Designing a minibinder against a GNAT family N-acetyltransferase

The target is a GNAT family N-acetyltransferase from Lactobacillaceae, possibly one domain of the full protein. Enzymes of this family typically transfer an acetyl group from acetyl-CoA to an amine.

Target sequence: MDYKVEENRIIASDDQQPFVGEISFPKVTGVPDRVVVVERVFVHPDYRGQGIAAELVRQFVKYATTHQLTVKLMCPYAVKQFKAHPEYQQLLLPEDRF

Our starting binder has 85 residues: GNGDEPNEEEDERLERLPEKILGYMRKHRIRPPSSLKEMKKILEKIMEELGFSEEEREMVRESYLYFKNTVIIRMAEEEERRRRQ

Structure prediction before any mutation:
């Protein structure tokens, strides 16, 4: 499974399916430039149950950490992942931590 | 479902609930607090006042941070839109 960082999303793909899934963080009006808002995690129905959604979040956390970004979560799946992985929560503002 | 997978039906239902909460907050001129703890209290009060079903209450309670961020960001977008007029 290949993971590619684009401007406002990370895409998962393999040899058979050029779009297996994504984690999207589009620019959102009213949010500071250094803050990234996660709006969607999606996995193609034929690829579910393989841990791809969790890996998309992990790849995003690596990207956000490398670029020293602050993260806001507007995706219920991403909220679940950050609850389950306390080490991700350093990317959140103190008032957003669990 | 599977707790580690996104759920499109759940996501669609979760998109409708923030609008009910925002409507109440606009009508009553309530500004969302920045702290998650205080936002939980406000969300519980709004759900009681609007008579959310038990299923709807469970969805909000599983993801307070989603509702907090969604409400705050949508209000900030609305305020930004007004300033540009």
């Amino acid at each position: 499974m290949d993971y590619k960082v684009e401007e406002n999303r990370i895409i998962a793909s393999d040899d058979q399916q050029p779009f297996v899934g994504e984690i999207s963080f589009p620019k959102v009006t009213g949010v500071p430039d250094r803050v990234v808002v996660v709006e969607r995690v999606f996995v193609h129905p034929d690829y579910r149950g393989q841990g791809i959604a969790a890996e998309l979040v992990r790849q995003f956390v690596k990207y956000a950490t490398t670029h020293q970004l602050t993260v806001k979560l507007m995706c219920p799946y991403a909220v679940k992942q950050f609850k389950a992985h306390p080490e991700y929560q350093q990317l959140l503002l103190p008032e957003d931590r669990f | 479902g599977n707790g580690d997978e996104p759920n499109e039906e759940e996501d669609e239902r979760l998109e409708r609930l923030p609008e009910k909460i925002l409507g109440y907050m606009r009508k009553h001129r309530i500004r969302p607090p920045s702290s998650l703890k205080e936002m939980k209290k406000i969300l519980e009060k709004i759900m009681e006042e609007l008579g959310f079903s038990e299923e709807e209450r469970e969805m909000v309670r599983e993801s307070y941070l989603y509702f907090k961020n969604t409400v705050i960001i949508r209000m900030a977008e609305e305020e930004e839109r007004r300033r540009r007029q």

The site includes the target's helix around P76, Y77 and K80, strand residues such as V41 and K72, loop residues such as R48 and M74, and the tail around D96 and F98. The binder meets it mainly with its N-terminal loop and its first and fourth helices. All structures and binding effects here are computed, and none is measured. Each design makes a replacement in the template, meaning the best design so far.

We begin near the start of the binder's fourth helix. By the model's reckoning, the L65P variant is a stronger binder than the template. Leucine lies against target V79, D96 and F98, and proline keeps only D96 and F98. Elsewhere, binder D11 and E15 reach target P76, and binder S63 gains a hydrogen bond to target K83. Proline is often tolerated in a helix's first turn, and it may help here by settling how the binder sits. L65P is carried forward.

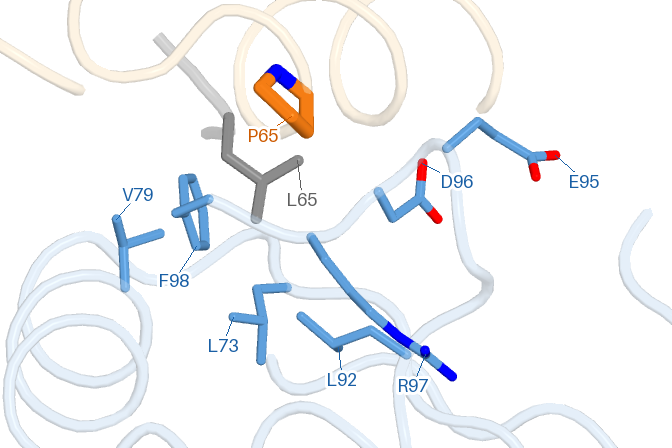
L65P near target V79, D96 and F98, with the old side chain gray, the new one orange and target residues blue. Throughout, dashed lines are the polar contacts of just the one model drawn; the text goes by what most predictions agree on, which may be fewer bonds.

What happens to predicted binding with D11E, in the first helix, is that it stays about level. Both acids rest on target P76, so the extra methylene seems to offer little. The template keeps D11.

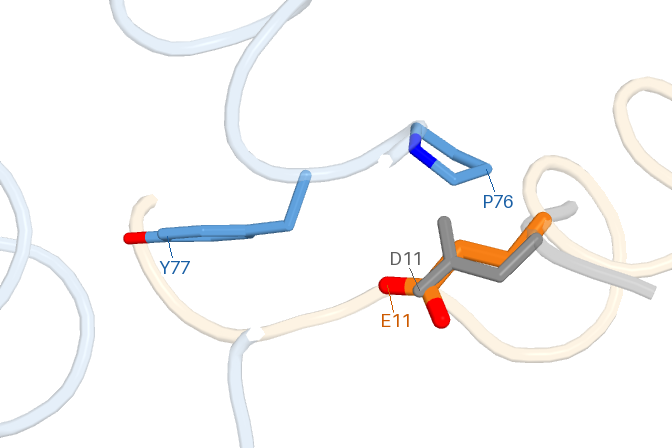
D11E beside target P76 and Y77.

If we introduce N69I in the fourth helix, the model gives us tighter binding. Asparagine hydrogen-bonds to target K72 and D96, whereas isoleucine packs against both. Charged residues have nonpolar carbons too, and covering these may be worth more than hydrogen bonds that water could also supply. N69I joins the template.

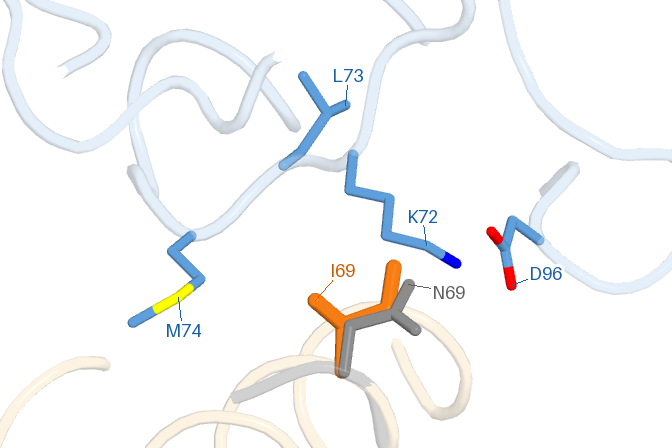
N69I among target K72, L73, M74 and D96.

Once P65L is made, restoring the original leucine, the predicted interaction is severely undermined. Either residue touches target D96 and F98, but with leucine, binder S63 loses its bond to target K83 and binder E15 leaves target P76. This mirrors the first design and suggests that proline acts by positioning other residues. P65 stays.

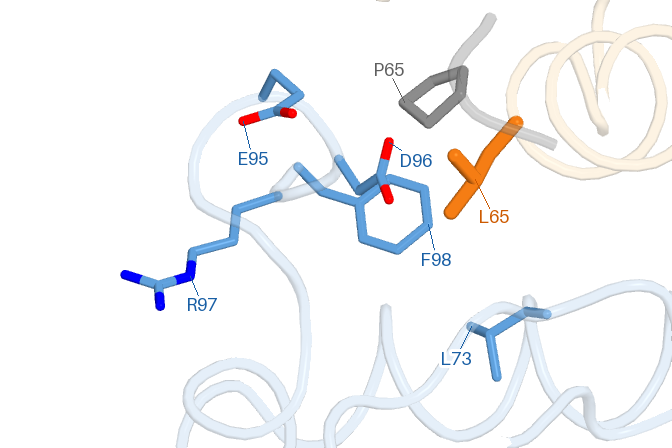
P65L near target D96, R97 and F98.

The interface after G3P, in the N-terminal loop, is predicted to be more stable. Glycine only grazes the target, while proline packs on target K80 and A84 and its backbone hydrogen-bonds to target Q81. Binder D4 and E5 also gain hydrogen bonds, to target Q81 and K80 respectively. Proline probably stiffens a floppy segment in a useful shape, and the template takes G3P.

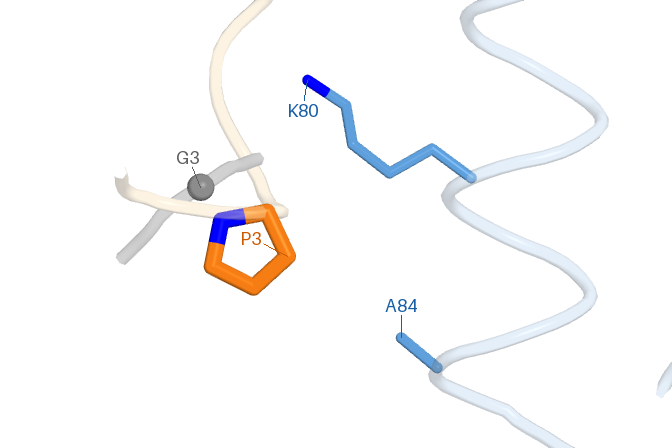
G3P beside target K80 and A84.

In the same loop, the model rates the E5D variant a weaker binder than the template. Glutamate hydrogen-bonds to the backbone of target G49 and G51, and its own backbone bonds to target K80. Aspartate keeps the G49 bond and leans on target R48, but loses the others, and binder P3 slips from target K80 and Q81. The shorter side chain may pull the loop out of place, so E5 remains.

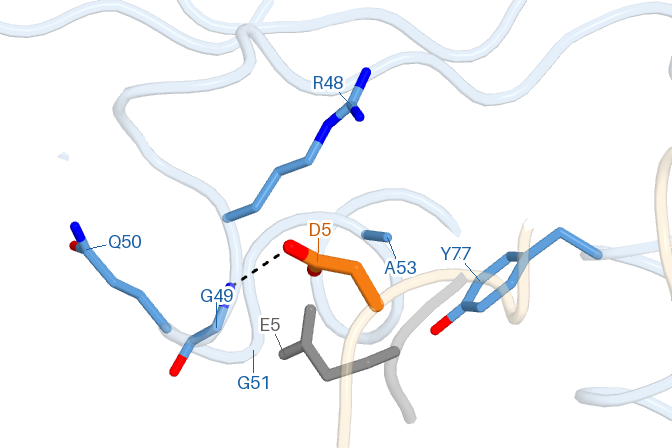
E5D near target R48, G49 and G51.

With E15H in the first helix, computed binding goes down. Glutamate lies against target P76, which histidine hardly reaches. The flexible chain apparently fits this edge better than the ring, and we keep E15.

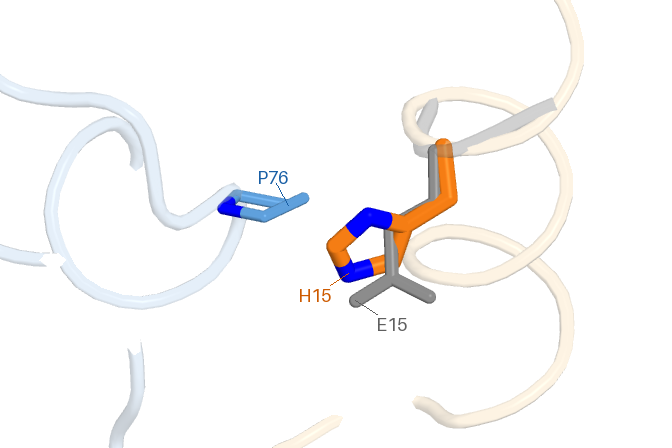
E15H beside target P76.

If we introduce D11W, we can expect much looser binding. Aspartate packs on target P76, but tryptophan only brushes target V41, P76 and Y77. Binder P3 and E5 also lose their backbone hydrogen bonds to target Q81 and K80. The bulky ring seems to disturb the loop without finding a place of its own, so it is discarded.

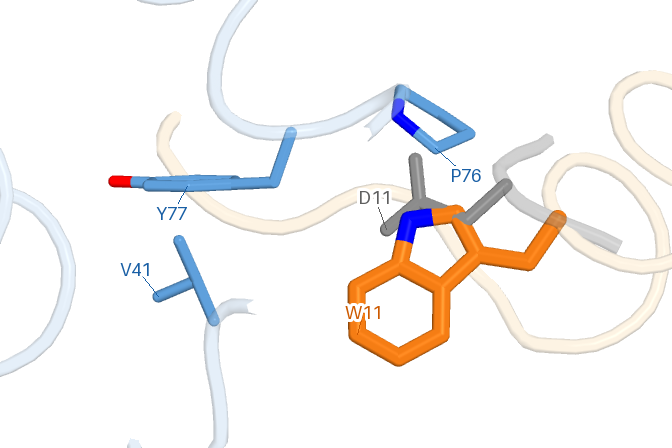
D11W near target V41, P76 and Y77.

Once N7E is made in the N-terminal loop, the modelled interaction is weakened. Asparagine scarcely meets target K80, and glutamate forms a salt bridge with it. However, binder P3 leaves that lysine, and binder D4 and E5 lose hydrogen bonds to target Q81 and G49. A new charge pair may cost more than it earns when it rearranges its neighbours. N7 stays.

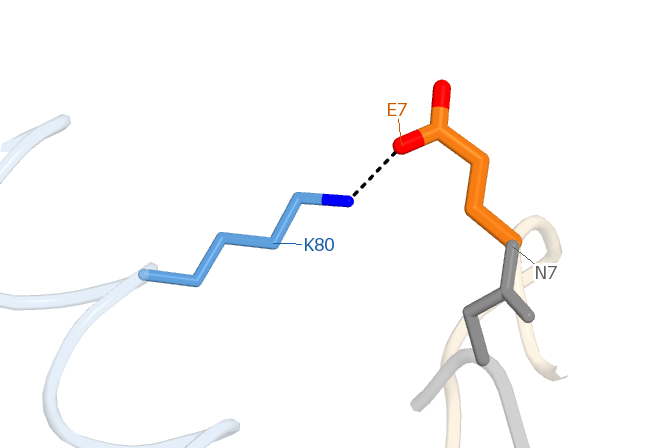
N7E beside target K80.

The interface after T70I, in the fourth helix, is predicted to be less stable. Isoleucine packs on target M74, which threonine only skims, but binder P3 and E5 lose contacts with target K80, G49 and G51. The larger side chain may shift the binder at the loop's expense. The template keeps T70.

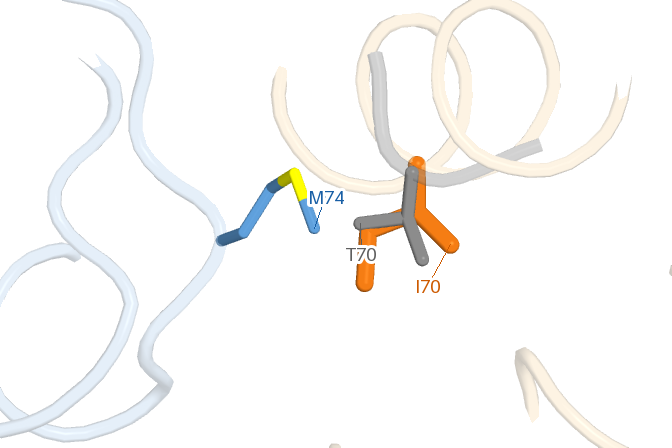
T70I beside target M74.

Back in the loop, the P6F variant is, by the model's reckoning, a stronger binder than the template. Proline touches target A53 and Y77. Phenylalanine keeps these and extends to target V41, F42 and R48, while binder D11 gains contact with target Y77. Filling this largely nonpolar hollow probably outweighs the contacts that binder P3 and E5 give up. P6F is carried forward.

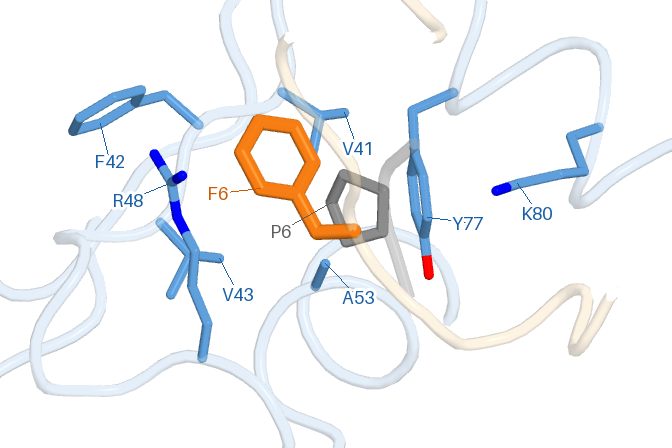
P6F among target V41, F42, R48, A53 and Y77.

What happens to predicted binding with Y66F, in the fourth helix, is that it falls. Both rings pack on target M74, P76 and V79, so the contacts do not explain why the hydroxyl is preferred. Y66 remains.

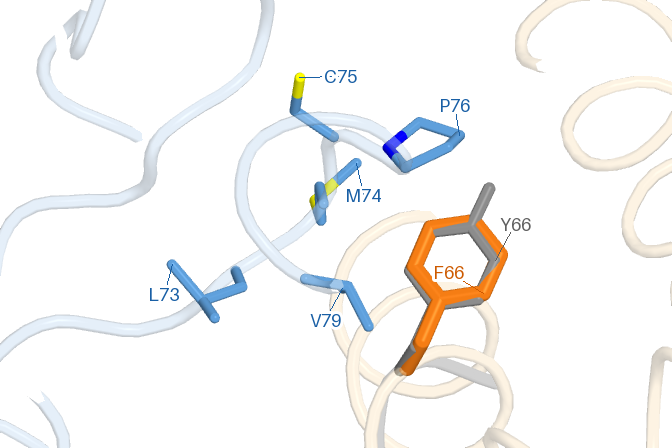
Y66F near target M74, P76 and V79.

If we introduce E77Q farther along that helix, the model shows looser binding. Binder E77 sits near the like charge of target E39, and glutamine removes that pairing and touches target V28. These changes look helpful and leave the result unexplained. We keep the glutamate.

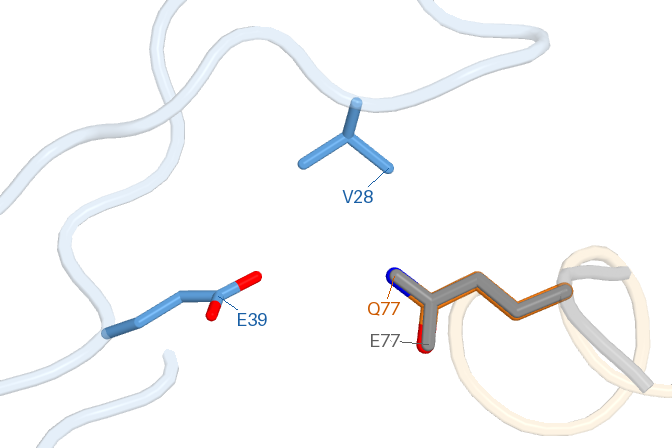
E77Q near target V28 and E39.

Once S63H is made, in the loop before the fourth helix, the computed interaction is undermined. Histidine hydrogen-bonds to target K83 as serine does, but binder D4, E10 and D11 lose contacts with target Q81, K80 and Y77, respectively. Perhaps the larger residue keeps its bond only by displacing the binder. S63 stays.

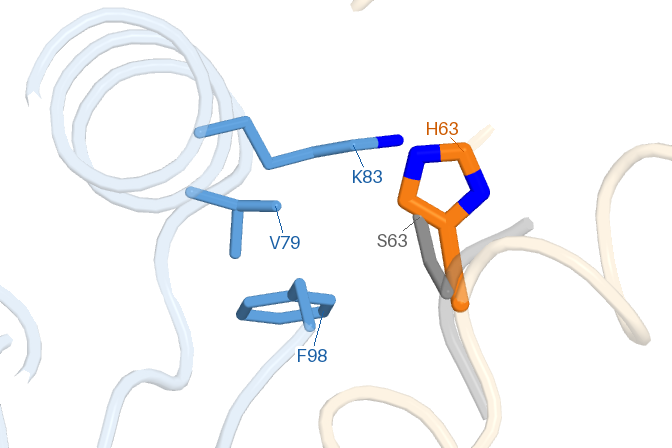
S63H near target V79, K83 and F98.

The interface after D11E, now made in a template with I69, P3 and F6, is predicted to be less stable. Both acids pack on target P76 and Y77, and glutamate even adds a hydrogen bond to the Y77 backbone, so the contacts give no clear cause. Notice that a replacement that is neutral in one template need not be neutral in another. D11 is retained.

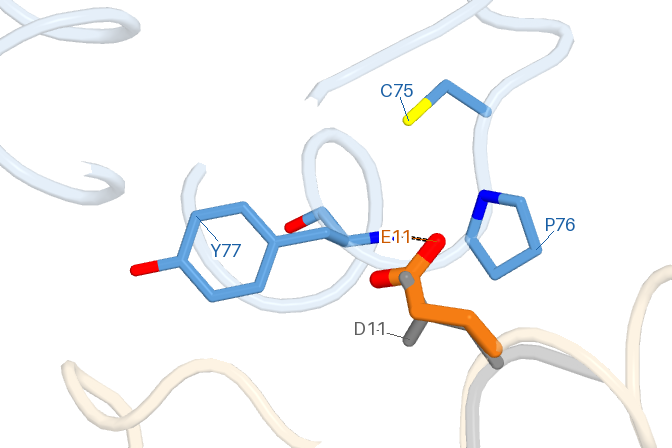
D11E near target C75, P76 and Y77.

The model rates the T70F variant a far weaker binder than the template. Threonine now packs on target M74, and phenylalanine finds no further partner. The contacts show no cause, but together with the isoleucine result this suggests limited room. T70 stays.

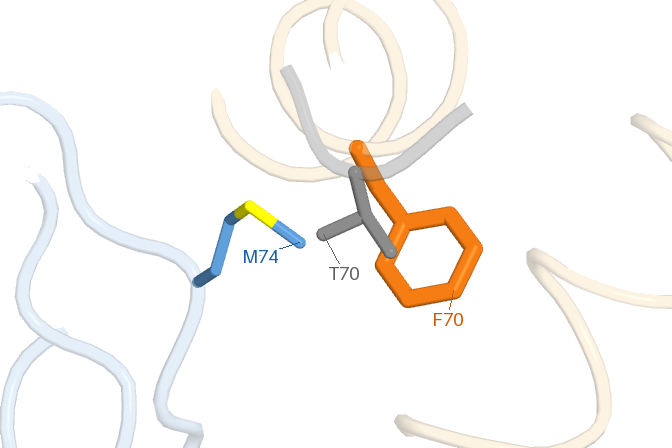
T70F beside target M74.

With P65L in the current template, predicted binding drops sharply. Leucine again touches target D96 and F98, and binder S63 again loses its bond to target K83. The salt bridge from binder E10 to target K80 also goes. The repetition supports a positioning role for P65, which we keep.

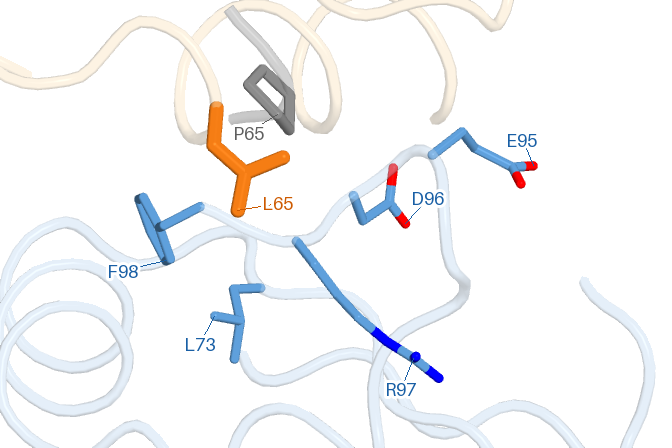
P65L near target E95, D96 and F98.

If we introduce P3W, we can expect much looser binding. Proline packs on target A84 and bonds through its backbone to target Q81, whereas tryptophan only grazes the surface. Binder D4 and E5 lose the hydrogen bonds that arrive with G3P. Since glycine also does worse than proline, backbone restraint seems to matter more than size, and P3 remains.

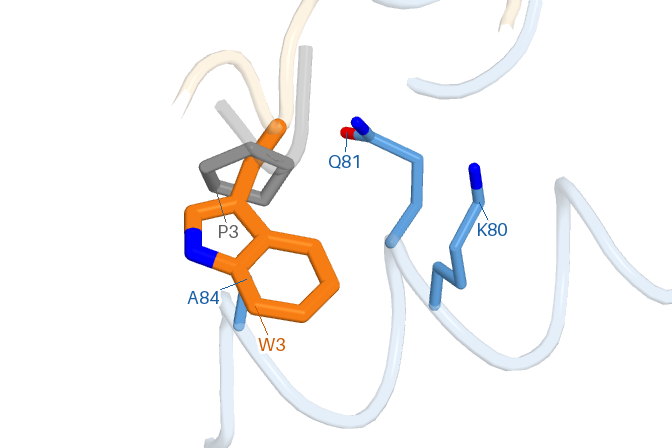
P3W near target K80, Q81 and A84.

Once E62H is made in the third helix, the predicted interaction is greatly weakened. The glutamate's backbone hydrogen-bonds to target K83. Histidine lies against target F98 instead, and binder S63 loses K83 too, while binder E80 leaves target T29. The binder appears to shift, perhaps because the acid helps hold it near the lysine. E62 stays.

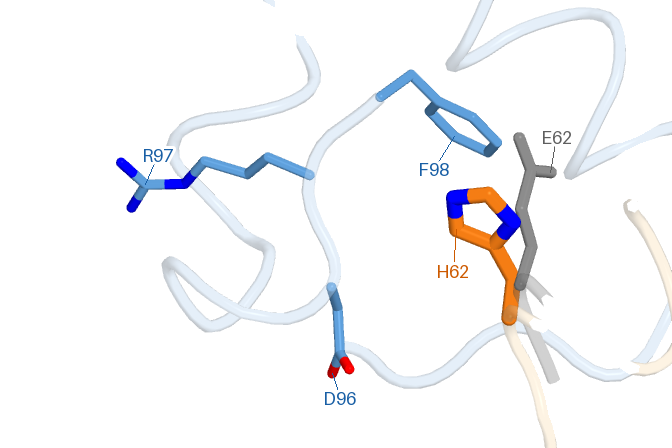
E62H near target D96, R97 and F98, with the old binder laid onto the new pose.

The best design overall is therefore G3P/P6F/L65P/N69I. It is predicted to bind far better than the starting design, and its interface is modelled with confidence.

Final sequence: GNPDEFNEEEDERLERLPEKILGYMRKHRIRPPSSLKEMKKILEKIMEELGFSEEEREMVRESYPYFKITVIIRMAEEEERRRRQ

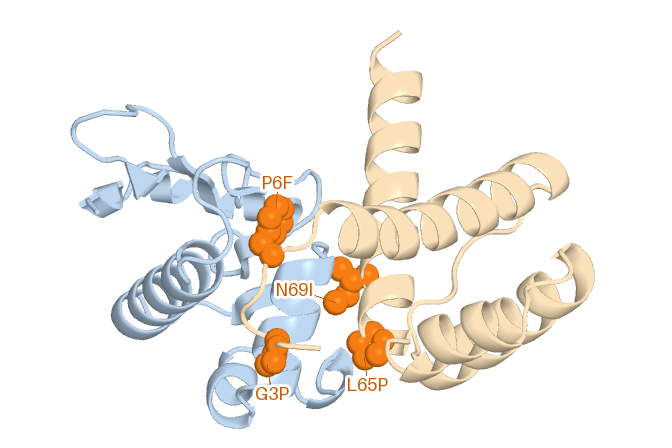
The whole final complex, with the target pale blue, the binder pale orange and side chains that differ from the start as orange spheres.

What does this target want? In the binder's N-terminal loop, the predictions favor a rigid proline at 3 beside target Q81 and A84, a glutamate at 5, and an aromatic ring at 6 between target V41, F42, R48, A53 and Y77. In the first helix, they favor a short acid at 11 and a glutamate at 15, both against target P76.

Farther along the binder, the predictions favor E62 and a small S63 holding target K83, and proline at 65 against target D96 and F98. They prefer tyrosine at 66 over target M74, P76 and V79, nonpolar isoleucine at 69 against target K72, M74 and D96, and a modest threonine at 70. They disfavor bulky rings at binder positions 3, 11 and 70, histidine at 15, 62 and 63, and leucine at 65. They also count against an acid at 7 and glutamine at 77, so a new salt bridge or a relieved repulsion should always be judged by what happens to the whole interface.